Designing a nanobody against a bacterial toxin

The target is a bacterial toxin: MAVVQRTAQAEEDLIELWLYIVQDNLTAADRVLDEIEECFHTLADNPLMGRLRPDIAPELRYFVVGKYLILYRTVQNGVQIVRVIHGARDLPNLF

The starting nanobody, numbered sequentially along its chain: DVQLVESGGGLVQPGGSLRLSCAASESIASIYLMAWYRQGPGEQRELVAVISSSGRTRYADSVKGRFTISRDNAKNMVYLLMSNLRPEDTAVYYCNRRTSPPWGQGTQVTVSS

Computed backbone of the complex, before any changes:
């Protein structure tokens, strides 16, 4: 089974995005989080699927789901999720 | 379906403490987020606290510093330790995995002198 690892910051990002949505739309919050986590499994099965961004950090890749960017690195037999952030943010300033 | 049963509510004076319990019928170890909500008279249900499977927590501003959420995956329990209670904390308290129905019966907390 391909693995999905999460950094501490990725876990914080997931909680914060869920909290942001839940204040306005309880149903949407769960749906968005489910879509993002499904994408984690897709990326774990296909680790090279995201586009490389070595300009931000070595071996960093990103993939878009809805309005969010998943920033990750490949690991043996899967991925490590580094960040989950709202799109259009200035990525270099987040590291 | 995971069934959740809330307990531990009661009548307490301002400044008092209560510990709420949430018993799950199935394992919660794989459930990423568990949360406590509350609903006061005539109000919408609001989020109080959330805890991730790794133990990371977040709190509503109104309870920050007074309430502590915890989970015991081995016992399939989630807890809410409430300290320094105020009359505005009066509500029916519910636990759930994120926002998903069905909701349990809840447990009433009443803070009054």
């Amino acid at each position: 089974m391909a693995v999905v690892q999460r950094t501490a910051q990725a876990e914080e990002d997931l909680i914060e995005l869920w909290l942001y949505i839940v204040q306005d739309n309880l149903t949407a919050a769960d749906r968005v989080l489910d879509e993002i986590e499904e994408c984690f499994h897709t990326l774990a099965d296909n680790p090279l699927m995201g586009r490389l961004r070595p300009d931000i950090a070595p071996e960093l890749r990103y993939f878009v789901v809805g309005k969010y960017l998943i920033l990750y690195r490949t690991v043996q037999n899967g991925v490590q999720i580094v960040r989950v952030i709202h799109g259009a943010r200035d990525l270099p300033n987040l590291f | 379906d995971v069934q959740l049963v809330e307990s531990g509510g009661g009548l307490v004076q301002p400044g008092g403490s209560l510990r709420l319990s949430c018993a799950a019928s199935e394992s919660i170890a794989s459930i990423y987020l568990m949360a406590w909500y509350r609903q006061g008279p005539g109000e919408q249900r609001e989020l109080v606290a959330v805890i991730s499977s790794s133990g990371r927590t977040r709190y509503a501003d109104s309870v920050k510093g007074r309430f502590t959420i915890s989970r015991d995956n081995a016992k399939n329990m989630v807890y809410l330790l409430m300290s320094n209670l105020r009359p505005e904390d009066t509500a029916v308290y519910y636990c759930n995995r994120r926002t998903s129905p069905p909701w349990g019966q809840g447990t009433q907390v009443t803070v009054s002198s």

Binding is judged here from predicted interfaces, so every structure and outcome is computed rather than measured.

The first design makes the replacements R58->L and T99->H in the nanobody. R58, in CDR2, forms salt bridges with target E12 and E16, while T99, in CDR3, hydrogen-bonds to target D30 and the L26 backbone. The calculation disfavors this pair, and the starting design remains the parent sequence. No reliable pose emerges, so the new contacts are unknown, though leucine cannot form the old salt bridges.

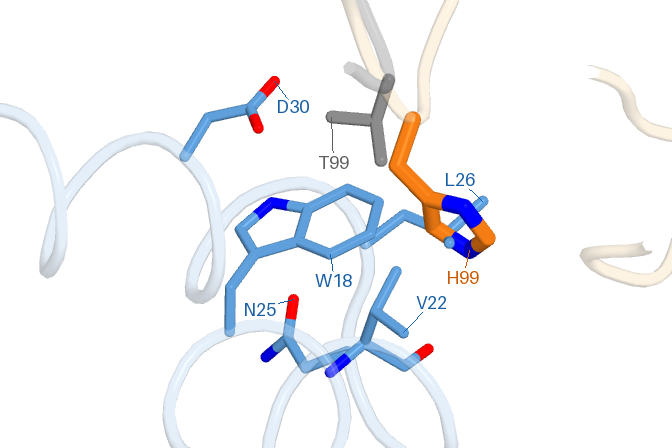
T99->H is overlaid on the earlier pose near target L26 and D30, with the old side chain gray, the new one orange and target residues blue. Here and below, any dashes link polar atoms that lie close in one sampled model; the description keeps to bonds found in a majority of the models.

Next come R98->K and S100->I in CDR3. R98 pairs with target D30 and D34 and lies against W18 and L33, and S100 hydrogen-bonds to D30. The design scores about level with the parent sequence, which stays. K98 retains only the D34 salt bridge, and I100 reaches D30 through its backbone, suggesting that the lost contacts are dispensable here.

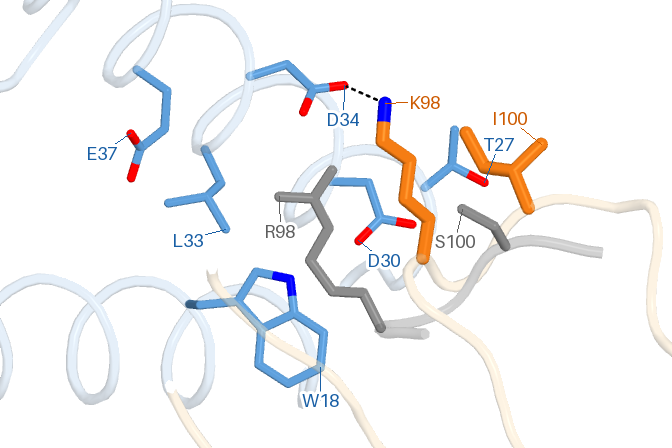
R98->K and S100->I are shown with target W18, D30 and D34.

Y32->L changes a CDR1 residue resting on target L14, and S54->G removes a CDR2 hydroxyl bonded to target E11. The modelled interface improves greatly, and this becomes the parent sequence. L32 contacts target R6, L14, L33, E37 and F40, while G54 bonds to E11 through its backbone. Nanobody S52 gains contact with target E11 and S53 with R6, although R98 loses some contacts. The smaller residues may let both loops settle closer, but their contributions cannot be separated.

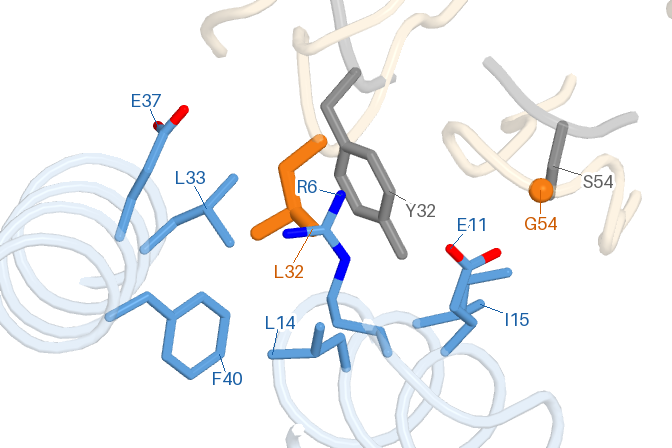
Y32->L and S54->G are shown with target R6, E11, L14, L33, E37 and F40.

R56->I and R98->G remove two arginines. In CDR2, R56 touches target A8 and pairs with E12, while R98 touches D30 and pairs with D34. The result is a poorer predicted binder and is set aside. I56 lies against target E12 and I15, but G98 only grazes the surface, and nanobody S53 loses its bond to R6. Giving up both salt bridges, with no side chain left at 98, plausibly explains the decline.

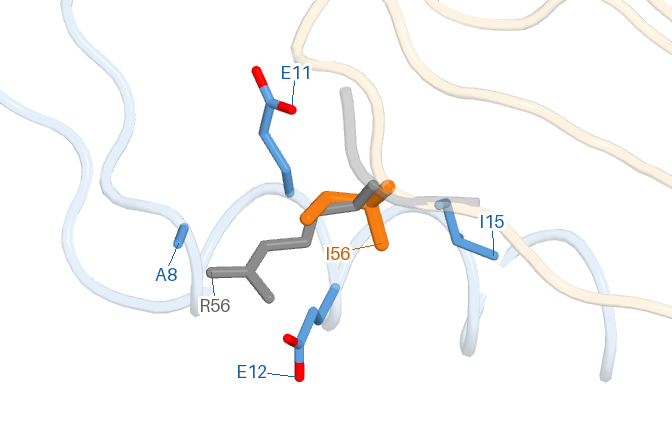
R56->I is shown with target A8, E11, E12 and I15.

In G54->K with R58->Y, the old glycine bonds to target E11 through its backbone, and the arginine pairs with E12 and E16 while covering I15 and L19. This design scores below the parent sequence. K54 makes little contact with E11 despite its opposite charge, and Y58 keeps only L19. Nanobody R56 picks up target E16, but this seemingly does not make up for the lost polar contacts.

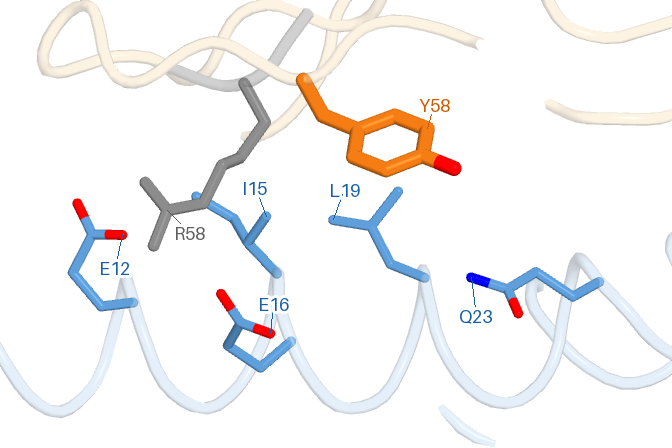
R58->Y is shown with target E12, I15, E16 and L19.

L32->Y restores the original tyrosine where leucine touches target R6, L14, L33, E37 and F40, and R97->Y replaces a CDR3 salt-bridge partner of E37. The modelled interface deteriorates. Y32 keeps most of these contacts and bonds to the target E11 backbone, but Y97 merely brushes D30, and nanobody S53 loses its bonds to R6 and E11. The missing salt bridge or a disturbed CDR2 could be responsible.

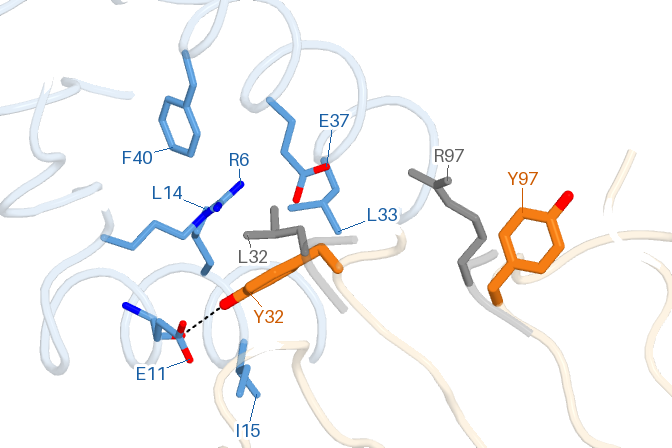
L32->Y and R97->Y are shown with target R6, E11, L14, E37 and F40.

L32->R puts a charge at the same largely nonpolar site, and G55->D changes a CDR2 glycine at the fringe of target E11. The design is predicted to bind more weakly. R32 pairs with target E37 and touches I15 but gives up the leucine's other contacts, and D55 finds no lasting partner. A salt bridge may be a poor exchange for nonpolar packing, and aspartate may be unwelcome near an acidic helix.

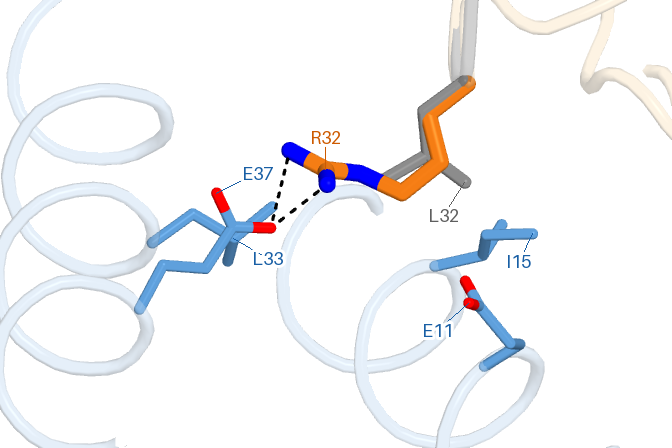
L32->R is shown with target E11, I15, L33 and E37, the old binder overlaid on the new pose.

The next design combines L32->W, at the site over target L14 and L33, with T57->G, whose threonine only skims target I15. Predicted binding is essentially unchanged, and the parent sequence stays. W32 spreads over target E11, L14, I15 and L33, while G57 makes no persistent contact. Nanobody S52 loses E11, so the ring's packing may be offset by losses nearby.

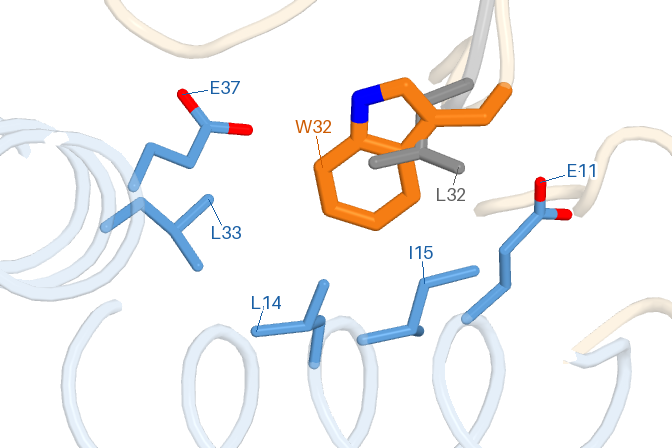
L32->W is shown with target E11, L14, I15 and L33, the old binder overlaid on the new pose.

S30->A alters a CDR1 serine in marginal contact with target E37, and G54->L adds a side chain where the backbone bonds to target E11. The pair is disfavored by the calculation. A30 has no regular partner, while L54 keeps the backbone bond and also rests against E11. The contacts do not explain the decline, though glycine may permit a loop shape that leucine strains.

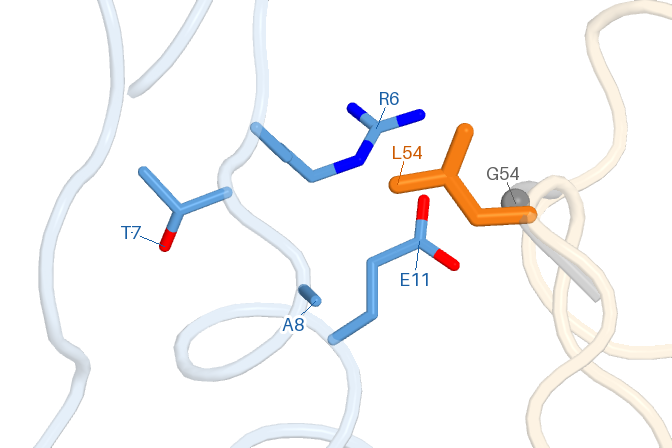
G54->L is shown with target R6, T7, A8 and E11.

R58->K shortens the partner of target E12 and E16, and T99->A trims a residue that touches target W18 and L26 and hydrogen-bonds to L26 and D30. This is a better predicted binder and becomes the parent sequence. K58 keeps the E16 salt bridge and the L19 contact. A99 retains the packing and the backbone bond to D30. Fewer contacts remain, so the reason is unclear, but a methyl group may fit more easily beside W18 and L26.

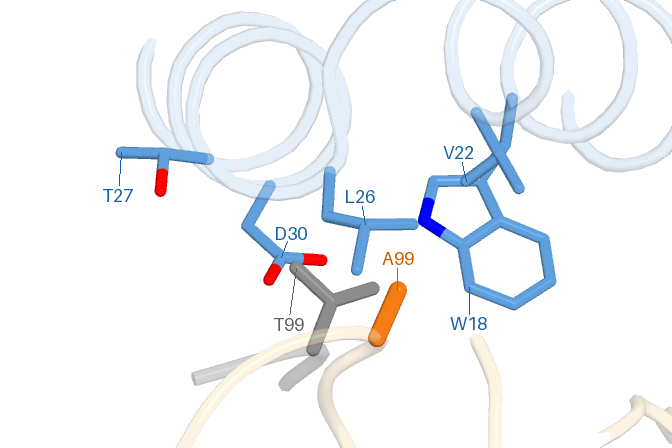
T99->A is shown with target W18, V22, L26 and D30.

R56->V replaces an arginine that lies along target A8, E11 and E12 and pairs with E12. It comes with S100->T, at a serine bonded to target D30. The modelled interface improves, giving a new parent sequence. V56 keeps the packing and adds target I15, while nanobody K58 takes over the E12 salt bridge. T100 keeps the D30 bonds and also touches L26. Both replacements seem to add nonpolar contact while the polar partners stay satisfied.

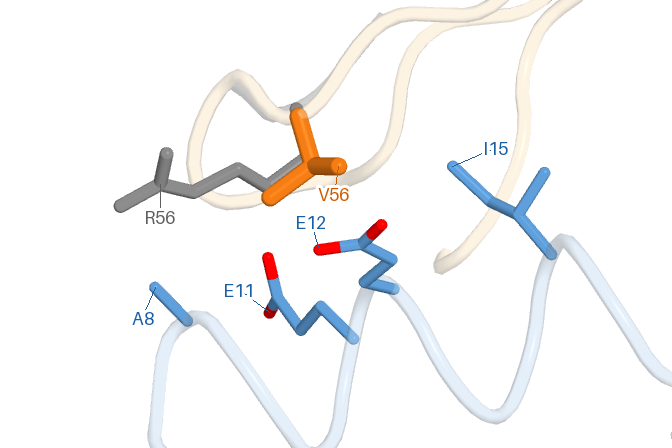
R56->V is shown with target A8, E11, E12 and I15.

A99->S and T100->G change neighbors that both touch target L26 and bond to D30. The design scores below its parent sequence. S99 adds hydrogen bonds to target D30 and the L26 backbone, but G100 is left with only a faint contact to D30. Losing the threonine's bonds and packing probably outweighs anything the serine offers.

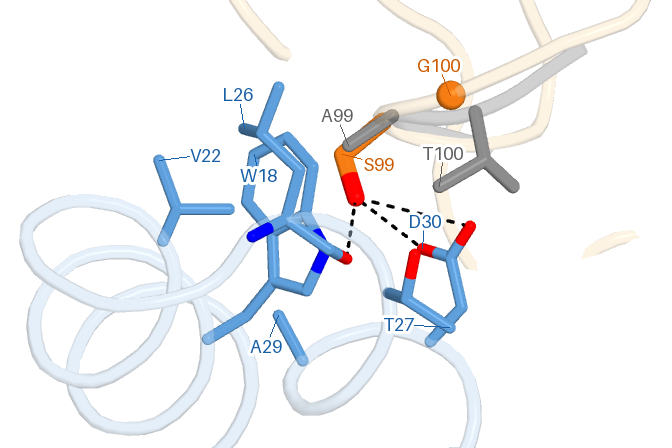
A99->S and T100->G are shown with target W18, L26 and D30.

L32->I reshapes the residue now touching target R6, L14 and E37, and S53->K replaces a serine hydrogen-bonded to target R6 and E11. Weaker binding is predicted. I32 loses L14, and K53 brings a positive charge close to R6 in place of those bonds. Charge repulsion is a likely cause, and isoleucine's branching near the backbone may also fit less well.

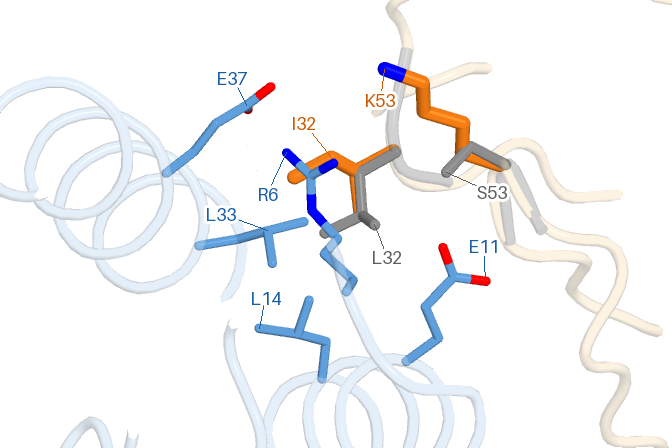
L32->I and S53->K are shown with target R6, E11, L14 and E37.

G54->Y and G55->S replace adjacent glycines, the first bonded to target E11 and the second just within its reach. The calculation disfavors the design. Y54 keeps the backbone bond and lies against target R6 and E11, S55 remains peripheral, and nanobody V56 loses target A8. The added contacts may come at the cost of a turn that suits glycine.

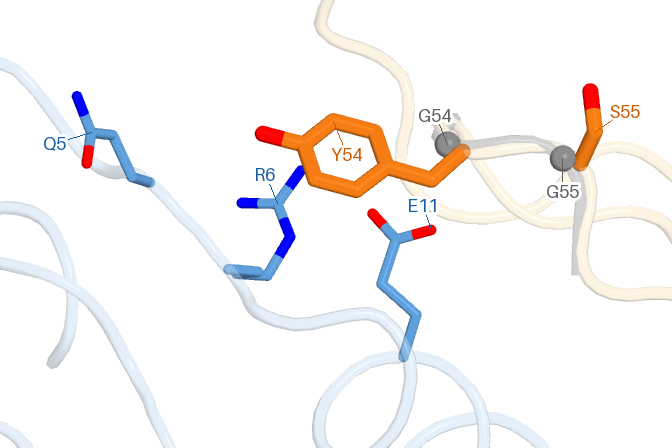
G54->Y and G55->S are shown with target Q5, R6 and E11.

L32->G removes the side chain that meets target R6, L14 and E37, while R98->K changes the partner of target D30 and D34. The modelled interface deteriorates sharply. G32 scarcely reaches E37, whereas K98 preserves the arginine's contacts. Since lysine at 98 was tolerated in an earlier pair, the emptied site at 32 is the likelier cause.

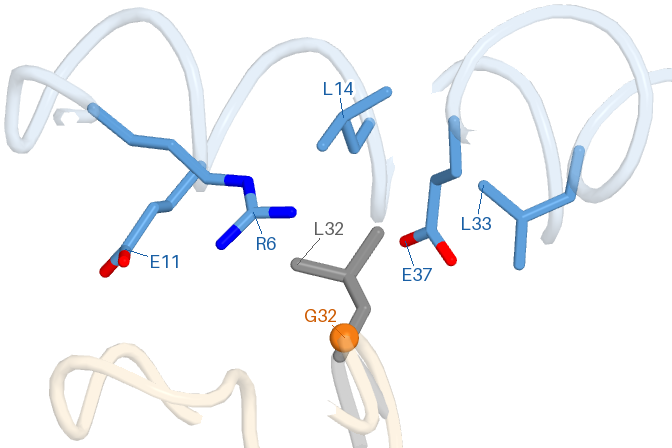
L32->G is shown with target R6, L14, L33 and E37.

V56->W enlarges the residue over target A8, E11, E12 and I15, and T100->N changes the one touching target L26 and bonding to D30. This is a much poorer predicted binder. W56 shifts toward target E16 and away from A8 and E11, and nanobody S53 loses its bond to R6. N100 keeps its contacts and adds a bond to the target L26 backbone. The bulky ring may displace CDR2, but the asparagine cannot be cleared of blame.

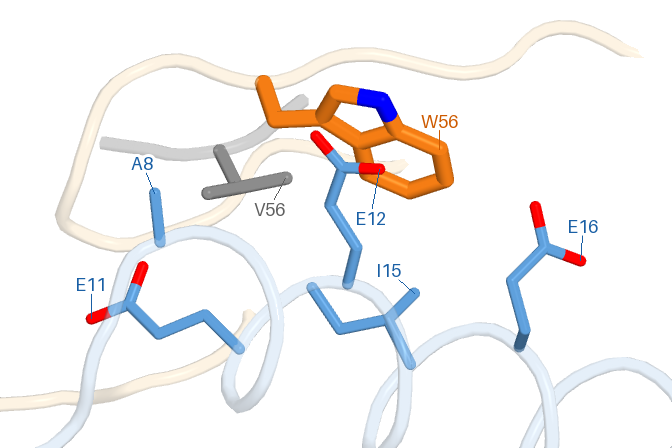
V56->W is shown with target A8, E12, I15 and E16.

L32->F puts a ring at the site by target R6, L14 and E37, and S52->A removes a hydroxyl bonded to target E11. The design scores about the same as the parent sequence, which is retained. F32 extends to target E11, I15 and L33, while A52 touches E11 without the bond, and nanobody S53 loses R6. Broader packing may balance the lost hydrogen bonds.

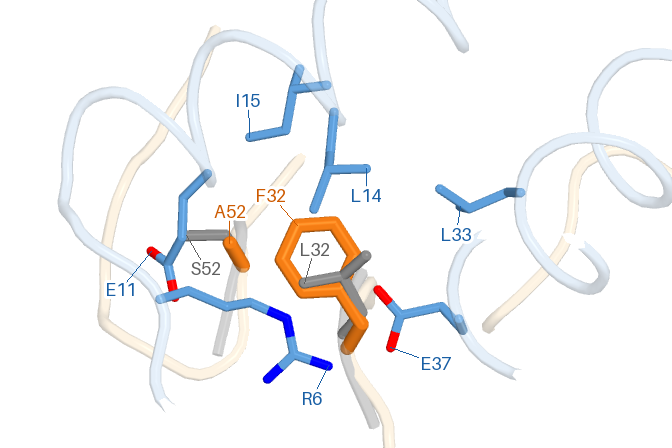
L32->F and S52->A are shown with target R6, E11, L14, I15 and E37.

G54->Y is now paired with T100->N, changing the glycine bonded to target E11 and the threonine at target L26 and D30. The design is predicted to bind far more weakly. Y54 contacts target R6, A8 and E11, while nanobody V56 loses A8 and E11. N100 turns toward target T27, giving up L26 and the side-chain bond to D30. Both designs with N100 fall steeply, which casts suspicion on it, although it is never tested alone.

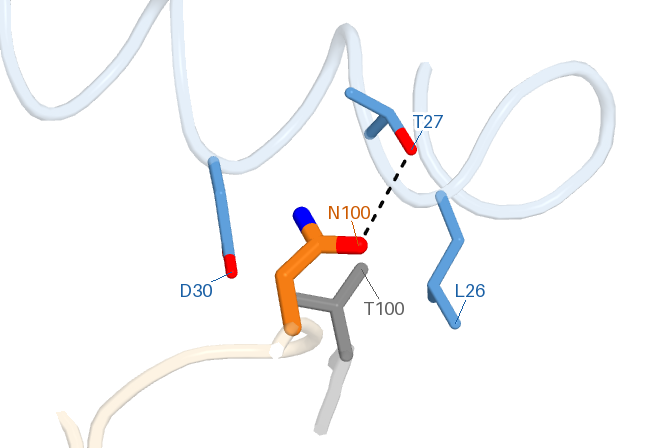
T100->N is shown with target L26, T27 and D30.

L32->I and L33->E change adjacent CDR1 leucines. The first touches target R6, L14 and E37, and the second lies against target I15, W18 and L33. The design scores far below the parent sequence, and no dependable pose is found. A plausible explanation is that glutamate places a charge against a hydrophobic patch on an already acidic face.

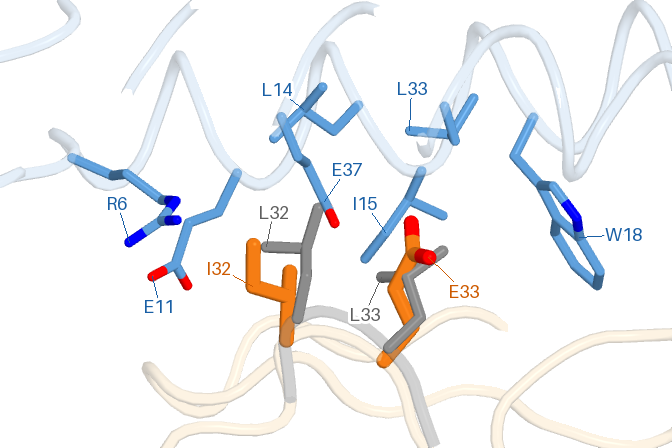
L32->I and L33->E are shown with target R6, L14, I15, W18 and L33.

The best design overall carries Y32->L, S54->G, R56->V, R58->K, T99->A and S100->T. It is a far better predicted binder than the start, with a confidently modelled interface: DVQLVESGGGLVQPGGSLRLSCAASESIASILLMAWYRQGPGEQRELVAVISSGGVTKYADSVKGRFTISRDNAKNMVYLLMSNLRPEDTAVYYCNRRATPPWGQGTQVTVSS

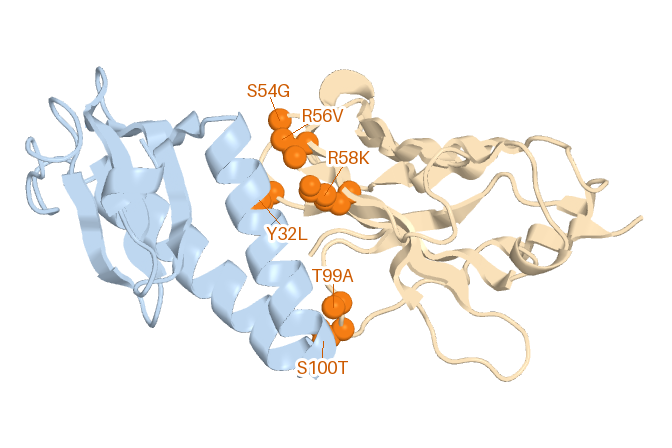
The final complex has the target in pale blue, the nanobody in pale orange and the side chains that differ from the start as orange spheres.

The predictions favor a binder that covers the nonpolar middle of this helical surface and meets the acidic residues around it. Because replacements come in pairs, the preference at each position is an inference. Nanobody L33, L47 and V50 cover target W18 and its surroundings. Position 32 suits a sizeable hydrophobic side chain near target L14, with leucine favored and phenylalanine or tryptophan tolerated.

In CDR2, the predictions favor small residues around target R6 and E11: serines at 52 and 53, glycine at 54 and a compact valine at 56. A positive side chain at 58 meets target E12 and E16, and another at 98 meets D34. Alanine at 99 and threonine at 100 combine packing against target L26 with hydrogen bonds to D30.

The calculation argues against charge at 32 or 33, glycine at 32, lysine at 53 beside target R6, bulk at 54 or 56, loss of the positive charge at 58, 97 or 98, and glycine or asparagine at 100.